The target is a putative archaeal flagellar protein D/E from Halolamina pelagica, or possibly one domain of it.

Target sequence: MLLETIPDGYAGEVLVMEWLATLMERSGPAGAFRAVDYYENVGWISPTVEQRLVDVIGGPALDVFVDPTQPREPTAEEHAVSHEYLRVMARMNEI

Starting binder sequence: NPKEQSPSIISKLRKDILDIGLNEEQADILIKKHKEHVGKGVYIEIDENGDNKYIINGKELSISFFLYYFYLDLPEEDQAIILQ

Co-folded model of the target and the binder:
Amino acid sequence: MLLETIPDGYAGEVLVMEWLATLMERSGPAGAFRAVDYYENVGWISPTVEQRLVDVIGGPALDVFVDPTQPREPTAEEHAVSHEYLRVMARMNEI
Amino acid sequence: NPKEQSPSIISKLRKDILDIGLNEEQADILIKKHKEHVGKGVYIEIDENGDNKYIINGKELSISFFLYYFYLDLPEEDQAIILQ
């Protein structure tokens, strides 16, 4: 398990917003939902983290920050970016 | 002034910023940036309970997402202060 909980504080919320905005901009909401589901299935994120990310993707906020033009399957490069965000957040939790 | 919100609304905005764990310096930075954006789809309403309702482009947002809008427009040195 790489990330069991989102880091406390606004810094963690900013990272989630930045990450999910990037993911949705490249893969659309449907691609982002599939990516997050995949990350839980392979044990990168806990079910608690997954549910919070799903709520953010499905909520109104990212419509303000994202203009996705082509929903598509996330690429290996995008999964590598996601993995790096998860590593940064996991490191923040160790402090 | 159409680019300003009432003192009562700004006081409640400050309270909501502090309630999510930010400090007064961080609040000052974010409130100053908020003033630059007021009137372009960015505004605060008072709900039926007297609490602030945060709106961008017709979407009601949590305080955290509302502040993220201004955070993105900060210079890097101010962004670093917000994330401390």

All structures and outcomes described here come from computational prediction of the binding interface, and none has been measured.

The first variant combines L13F, E25R and Y68F. The binder's L13 and E25 have no steady contact with the target, whereas its Y68, in helix 3, makes a backbone hydrogen bond to the target's Y10 and lies against V14, M17 and F65. Grafting these replacements onto the starting design greatly loosens its predicted grip on the target. The variant cannot be placed reliably, so there are no new contacts to interpret. Changes away from the interface could disturb the binder's own fold, but no single replacement can be blamed.

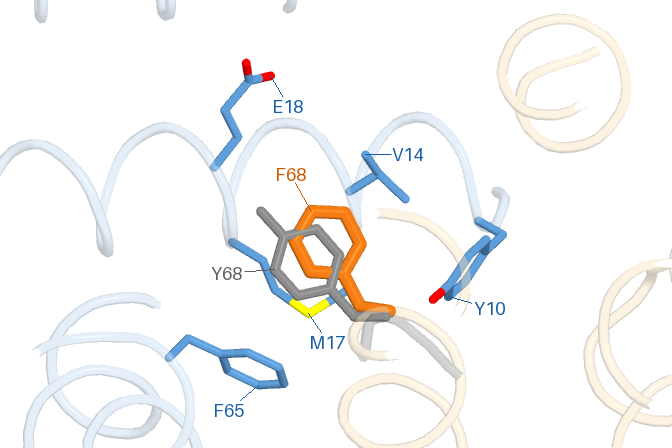
Y68F overlaid on the earlier design's pose, with the old side chain in gray, the new one in orange and the target's Y10, V14, M17, E18 and F65 in blue. Only one of the repeated predictions is pictured each time, with dashes for its possible hydrogen bonds; a bond that most other predictions lack is treated as absent in the text.

The second variant carries L67I, Q79K and L83I. The binder's L67 only grazes the target's Y10; in helix 4, Q79 has no regular partner and L83 rests on the target's A11 and V14. With these replacements, the design is probably a stronger binder than the starting one. I67 now sits against Y10, I83 keeps the contacts of the leucine, and K79 remains unpaired. Closer nonpolar packing around Y10 may explain the gain, although the replacements are not tested separately. All three are carried forward in what is now the best design so far.

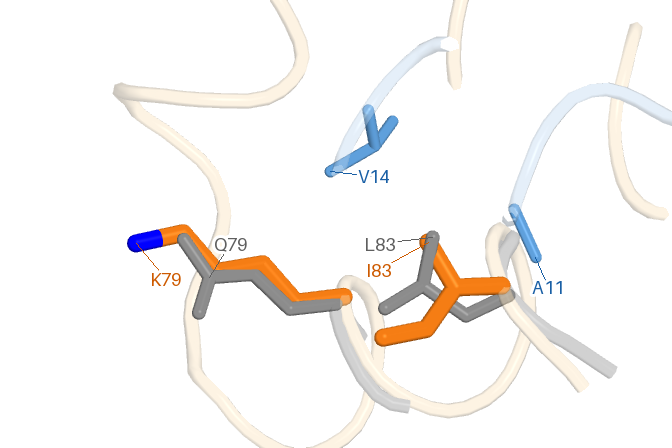
L83I and Q79K, shown with the target's A11 and V14.

The next replacements are I63F, Y68F and the reversion I83L. The binder's I63 does not engage the target, Y68 lies among the target's Y10, V14, M17 and F65, and I83 covers A11 and V14. When they are introduced, the modelled complex is weaker, and they are discarded. F63 finds no partner, F68 exchanges the target's V14 for E18, L83 additionally reaches L15, and the binder's K79 gains a salt bridge to E18. However, the binder's F65, Y69 and I82 lose their respective contacts with the target's V56, V64 and Y10. These scattered nonpolar losses may outweigh the gains.

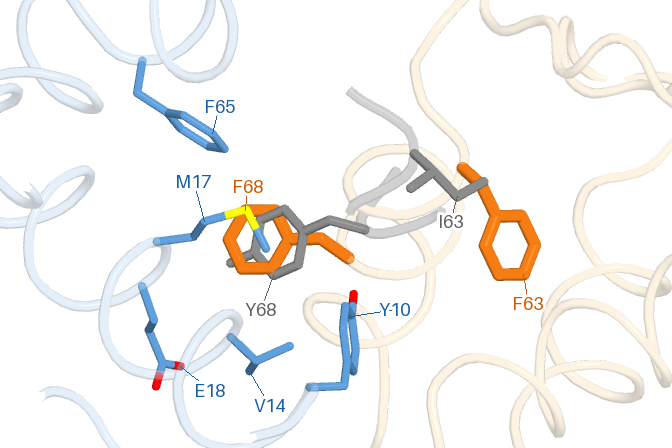
Y68F and I63F, shown with the target's Y10, V14, M17, E18 and F65.

S64M, Y69V and Y71S all fall in helix 3 of the binder. S64 hydrogen-bonds to the target's E13 and, through a backbone bond, to Y10; Y69 touches the target's V64 and F65, and Y71 touches V14. Assuming the binder acquires these replacements, the complex is expected to be much less stable, and they are not kept. No dependable binding arrangement emerges. Methionine lacks the serine hydroxyl, while valine and serine have much less reach than tyrosine, so both polar and nonpolar contacts are plausibly lost.

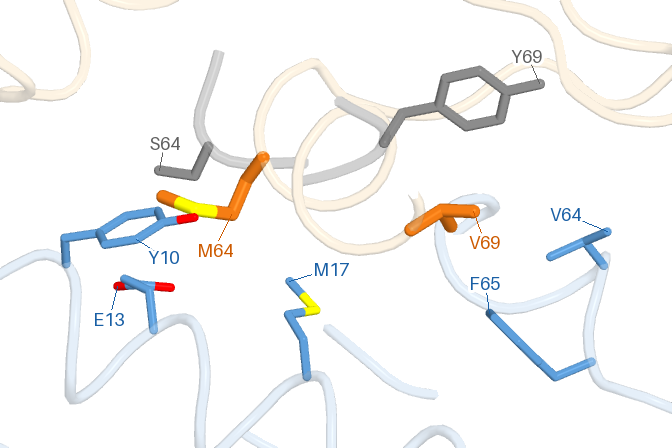
S64M and Y69V, shown with the target's Y10, E13, M17, V64 and F65.

The fifth variant introduces I20F, Y71H and I83K. The binder's I20, in helix 1, leans on the target's Y10, while Y71 meets V14 and I83 meets A11 and V14. Grafting these onto the best design so far sharply loosens its computed grip, and the variant is set aside. Its position on the target is uncertain. A charged lysine and a more polar ring may be poor partners for alanine and valine, and phenylalanine may crowd Y10, but these possibilities cannot be separated.

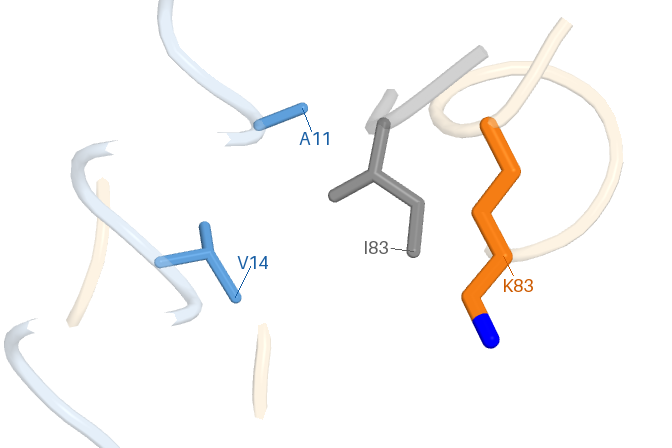
I83K overlaid on the earlier design's pose, with the target's A11 and V14.

L22R, F65Y and Y68F come next. The binder's L22, in a loop, touches the target's Y10. Its F65 occupies a nonpolar patch formed by the target's M17, V56, A61 and F65, next to where Y68 meets Y10, V14, M17 and F65. Carrying these replacements, the design is predicted to be a far weaker binder than the best design so far, which stands. The predicted placement is not trustworthy. One possible cost is the introduction of a charge at position 22 and a hydroxyl at position 65, where purely hydrocarbon side chains met the target.

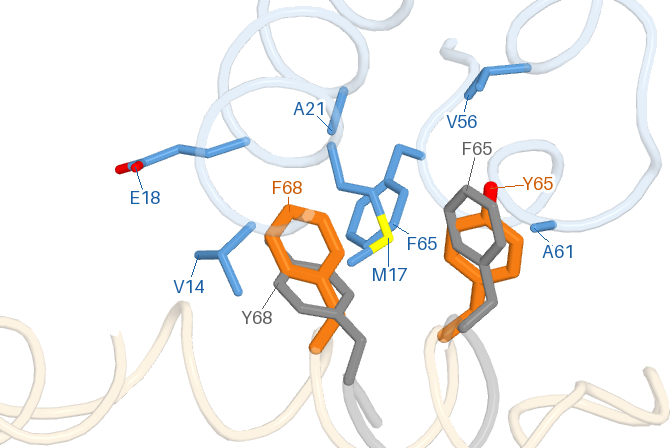
Y68F and F65Y, shown with the target's V14, M17, E18, A21, V56, A61 and F65.

F65M alone replaces the binder's ring that contacts the target's M17, V56, A61 and F65. When it is introduced, the predicted complex is much weaker, so phenylalanine stays. The methionine retains M17, A61 and F65 and reaches the target's L62, but gives up V56, while the binder's L61 parts from the target's V64. Nonpolar character is apparently not enough here. A long, flexible chain may seat this part of the binder less well, though the modest contact changes do not fully explain so large an effect.

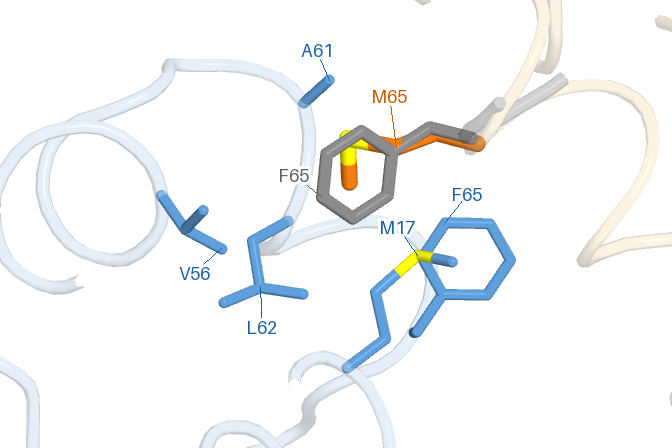
F65M, shown with the target's M17, V56, A61, L62 and F65.

Another single replacement, L72R, changes a helix 3 leucine that rests against the target's F65. Should the binder acquire it, the complex is expected to be far less stable, and it is not adopted. The arginine still lies against the target's F65 and forms no salt bridge or hydrogen bond with the target. The binder's Y68 picks up the target's E18, but its L61 again loses V64. In this setting, the likely penalty is a charge brought to the interface without a compensating partner.

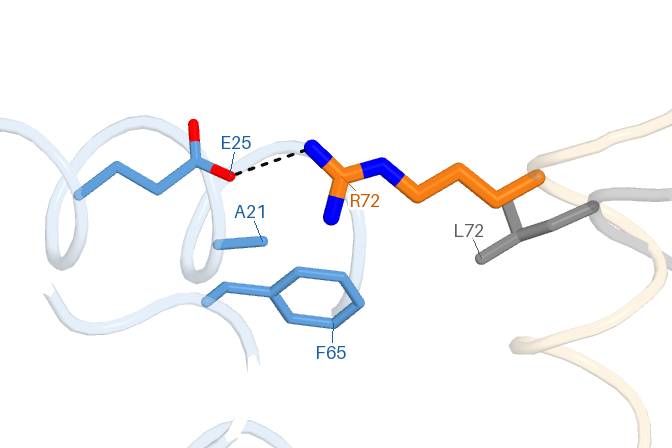
L72R, shown with the target's A21, E25 and F65.

The ninth variant combines L22W, Y68R and I83V. The binder's L22 contacts the target's Y10, Y68 spans Y10, V14, M17 and F65, and I83 covers A11 and V14. Adding these replacements to the best design so far greatly loosens its predicted hold, and none is retained. The binder has no well-defined position. Arginine would put a charge into the largely nonpolar surroundings of position 68, a plausible cause, although the bulkier tryptophan and shorter valine could also contribute.

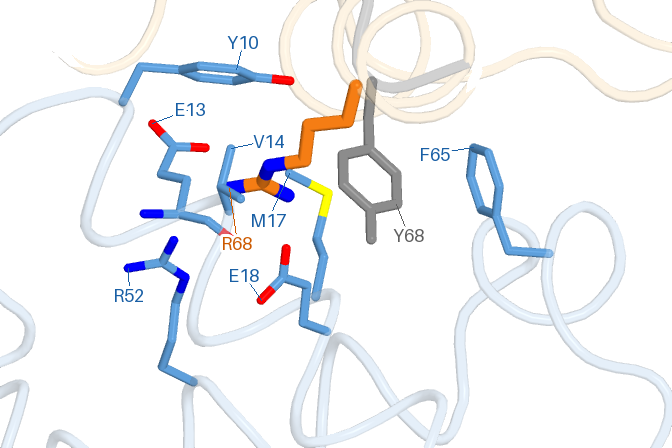
Y68R overlaid on the earlier design's pose, with target residues including Y10, V14, M17, E18 and F65.

E60M, F65Y and I67Y are then tried together. The binder's loop residue E60 just brushes the target's P60, its F65 sits against the target's M17, V56, A61 and F65, and its I67 adjoins Y10. So modified, the design is probably a much weaker binder than the best design so far, which remains in place. No reliable contacts can be read from the prediction. Both variants containing F65Y have fared badly, consistent with a hydroxyl being unwelcome there, but neither isolates it, and a large ring at position 67 might also crowd Y10.

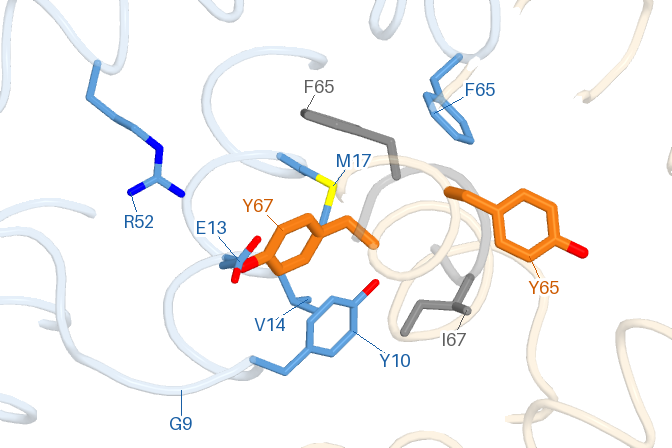
F65Y and I67Y overlaid on the earlier design's pose, with target residues including Y10, E13, V14, M17 and F65.

The following variant makes F65V, I67M and Y68F within helix 3. Beforehand, the binder's F65 touches the target's M17, V56, A61 and F65, I67 touches Y10, and Y68 touches Y10, V14, M17 and F65. When these replacements are introduced, the computed complex is tighter, and all three pass into the best design so far.

V65 keeps only the target's A61 and F65, and M67 scarcely reaches Y10. F68 preserves the tyrosine's contacts and adds the target's E18, which also forms a salt bridge with the binder's K79. The binder's K59, L61 and Y69 lose packing against the target's P60, A61 and V64, respectively. A compact valine may let the binder settle toward E18 in a way that longer side chains do not. Since Y68F also appears in three unsuccessful variants, the gain is best assigned to the combination.

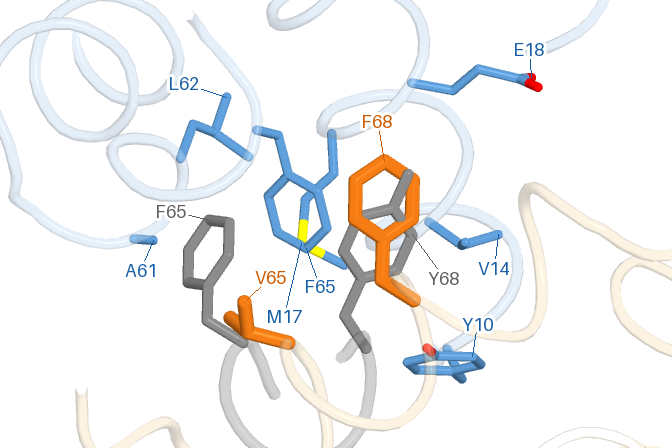
Y68F and F65V, shown with the target's Y10, V14, M17, E18, A61, L62 and F65.

I83M changes only the helix 4 isoleucine, which by now rests on the target's A11 and L15. Assuming the binder acquires it, the complex is predicted to be much less stable, so isoleucine is retained. The variant does not settle convincingly on the target, and contacts therefore offer no explanation. Methionine is similarly nonpolar but unbranched and more flexible, which suggests that shape matters at this position.

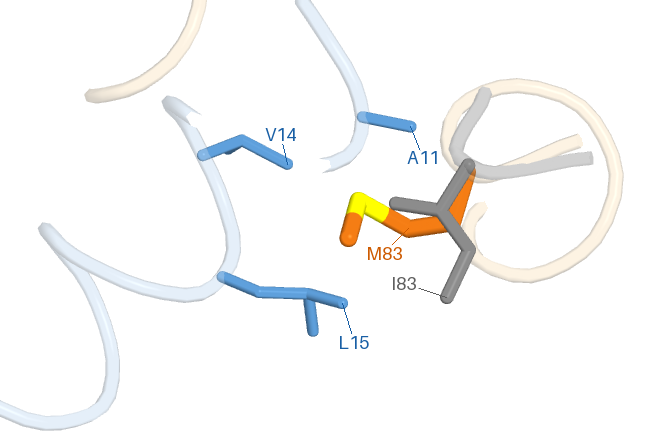
I83M overlaid on the earlier design's pose, with the target's A11, V14 and L15.

The next variant comprises M67F, F68Y and L72Y. The binder's M67 makes glancing contact with the target's Y10, F68 lies among Y10, V14, M17, E18 and F65, and L72 meets the target's F65. Grafting these onto the best design so far markedly loosens its modelled grip, and they are dropped. How the variant would dock is unresolved. Tyrosine was accommodated at position 68 in earlier designs, so the difficulty may lie in the added bulk at positions 67 and 72, or in restoring the hydroxyl now that position 65 is valine.

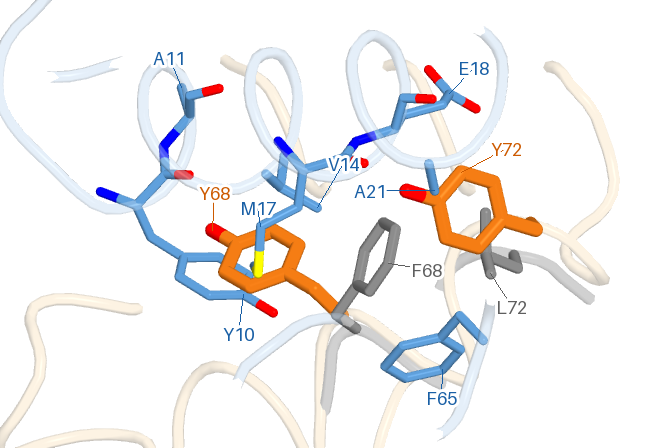
F68Y and L72Y overlaid on the earlier design's pose, with target residues including Y10, V14, M17, E18, A21 and F65.

F68M isolates the binder position that contacts the target's V14, M17, E18 and F65 and makes the backbone hydrogen bond to Y10. Carrying it, the design is expected to be a far weaker binder than the best design so far, and phenylalanine is kept. Methionine preserves the hydrogen bond and most of the neighbors, exchanging E18 for the target's L62. With so similar a set of partners, the loss probably reflects the quality of packing: a flat, rigid ring may fill this site better than a narrow chain.

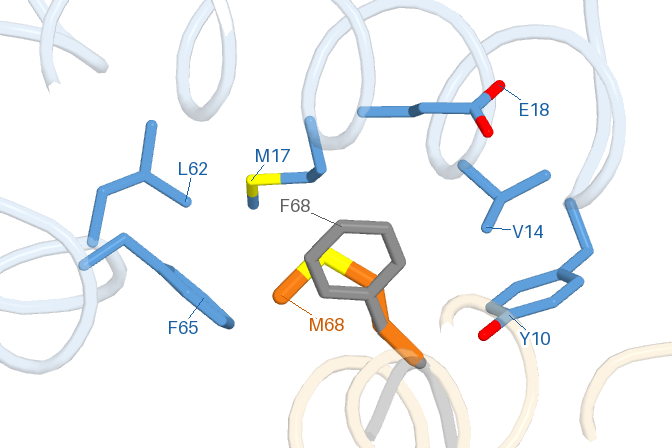
F68M, shown with the target's Y10, V14, M17, E18, L62 and F65.

Y71L replaces the binder's tyrosine that lies over the target's V14. When it is introduced alone, the predicted complex is much weaker, and the tyrosine stays. The prediction leaves the binder's placement in doubt. Leucine should suit a valine partner chemically, so the tyrosine's reach, flat face or hydroxyl presumably matters. The poor outcomes with serine and histidine agree, although those came with other replacements.

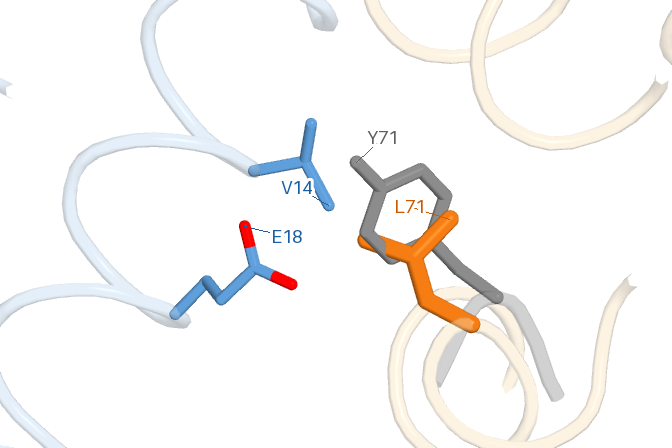
Y71L overlaid on the earlier design's pose, with the target's V14 and E18.

L72R is now tested in a binder containing V65, M67 and F68, where L72 still rests against the target's F65. Assuming the binder acquires it, the complex is predicted to be far more stable, and the replacement is kept. This time the arginine leaves the target's F65, hydrogen-bonds to T22 and forms a salt bridge with E25. The binder's F68 also gains the target's A21 and L62, and its Y71 gains E18. The same replacement was strongly unfavorable when its charge went unpaired, so the intervening changes in helix 3 probably allow it to reach these polar partners.

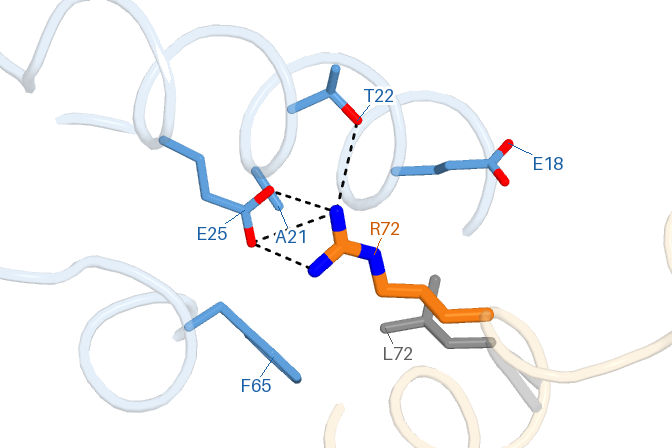
L72R, shown with the target's E18, A21, T22, E25 and F65.

This variant is the best design overall. It differs from the start by F65V, L67M, Y68F, L72R, Q79K and L83I, and is predicted to bind far better, with a confidently modelled interface.

Final binder sequence: NPKEQSPSIISKLRKDILDIGLNEEQADILIKKHKEHVGKGVYIEIDENGDNKYIINGKELSISVFMFYFYRDLPEEDKAIIIQ

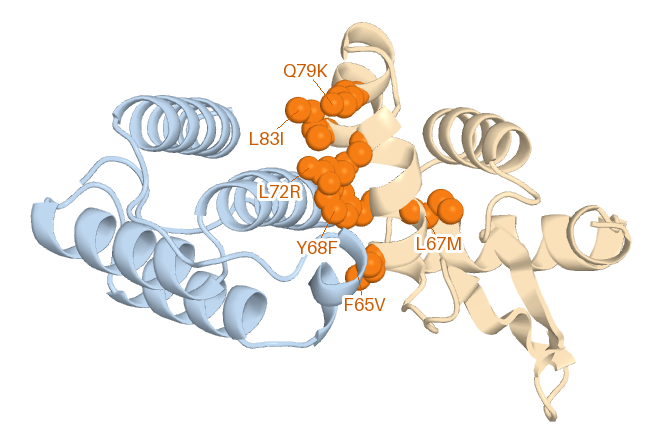
The whole final complex, with the target in pale blue, the binder in pale orange and the side chains that differ from the start as orange spheres.

For this target, the predictions favor a nonpolar center bordered by paired charges. Binder position 68 carries the center and is best served by phenylalanine, which contacts the target's V14, M17, E18, A21, L62 and F65. Beside it, a compact valine at position 65 meets the target's A61, at least in combination with M67 and F68. Tyrosine is favored at position 71, against the target's V14 and E18, and isoleucine at position 83, against A11 and L15. The binder's I20, L22, S64 and I82 surround the target's Y10, with S64 and F68 providing backbone hydrogen bonds, while Y69 covers the target's F65. At the margins, the binder's basic K59, R72 and K79 pair with the target's D63, E25 and E18, respectively.

The predictions disfavor methionine at positions 65, 68 and 83 and leucine at position 71, each tested alone. With less certainty, because the replacements came in groups, they also disfavor tyrosine at position 65, aromatic bulk at 20, 22 and 67, and charges at 22, 68 and 83. Arginine at position 72 is favored only when the rest of the interface lets it reach the target's T22 and E25.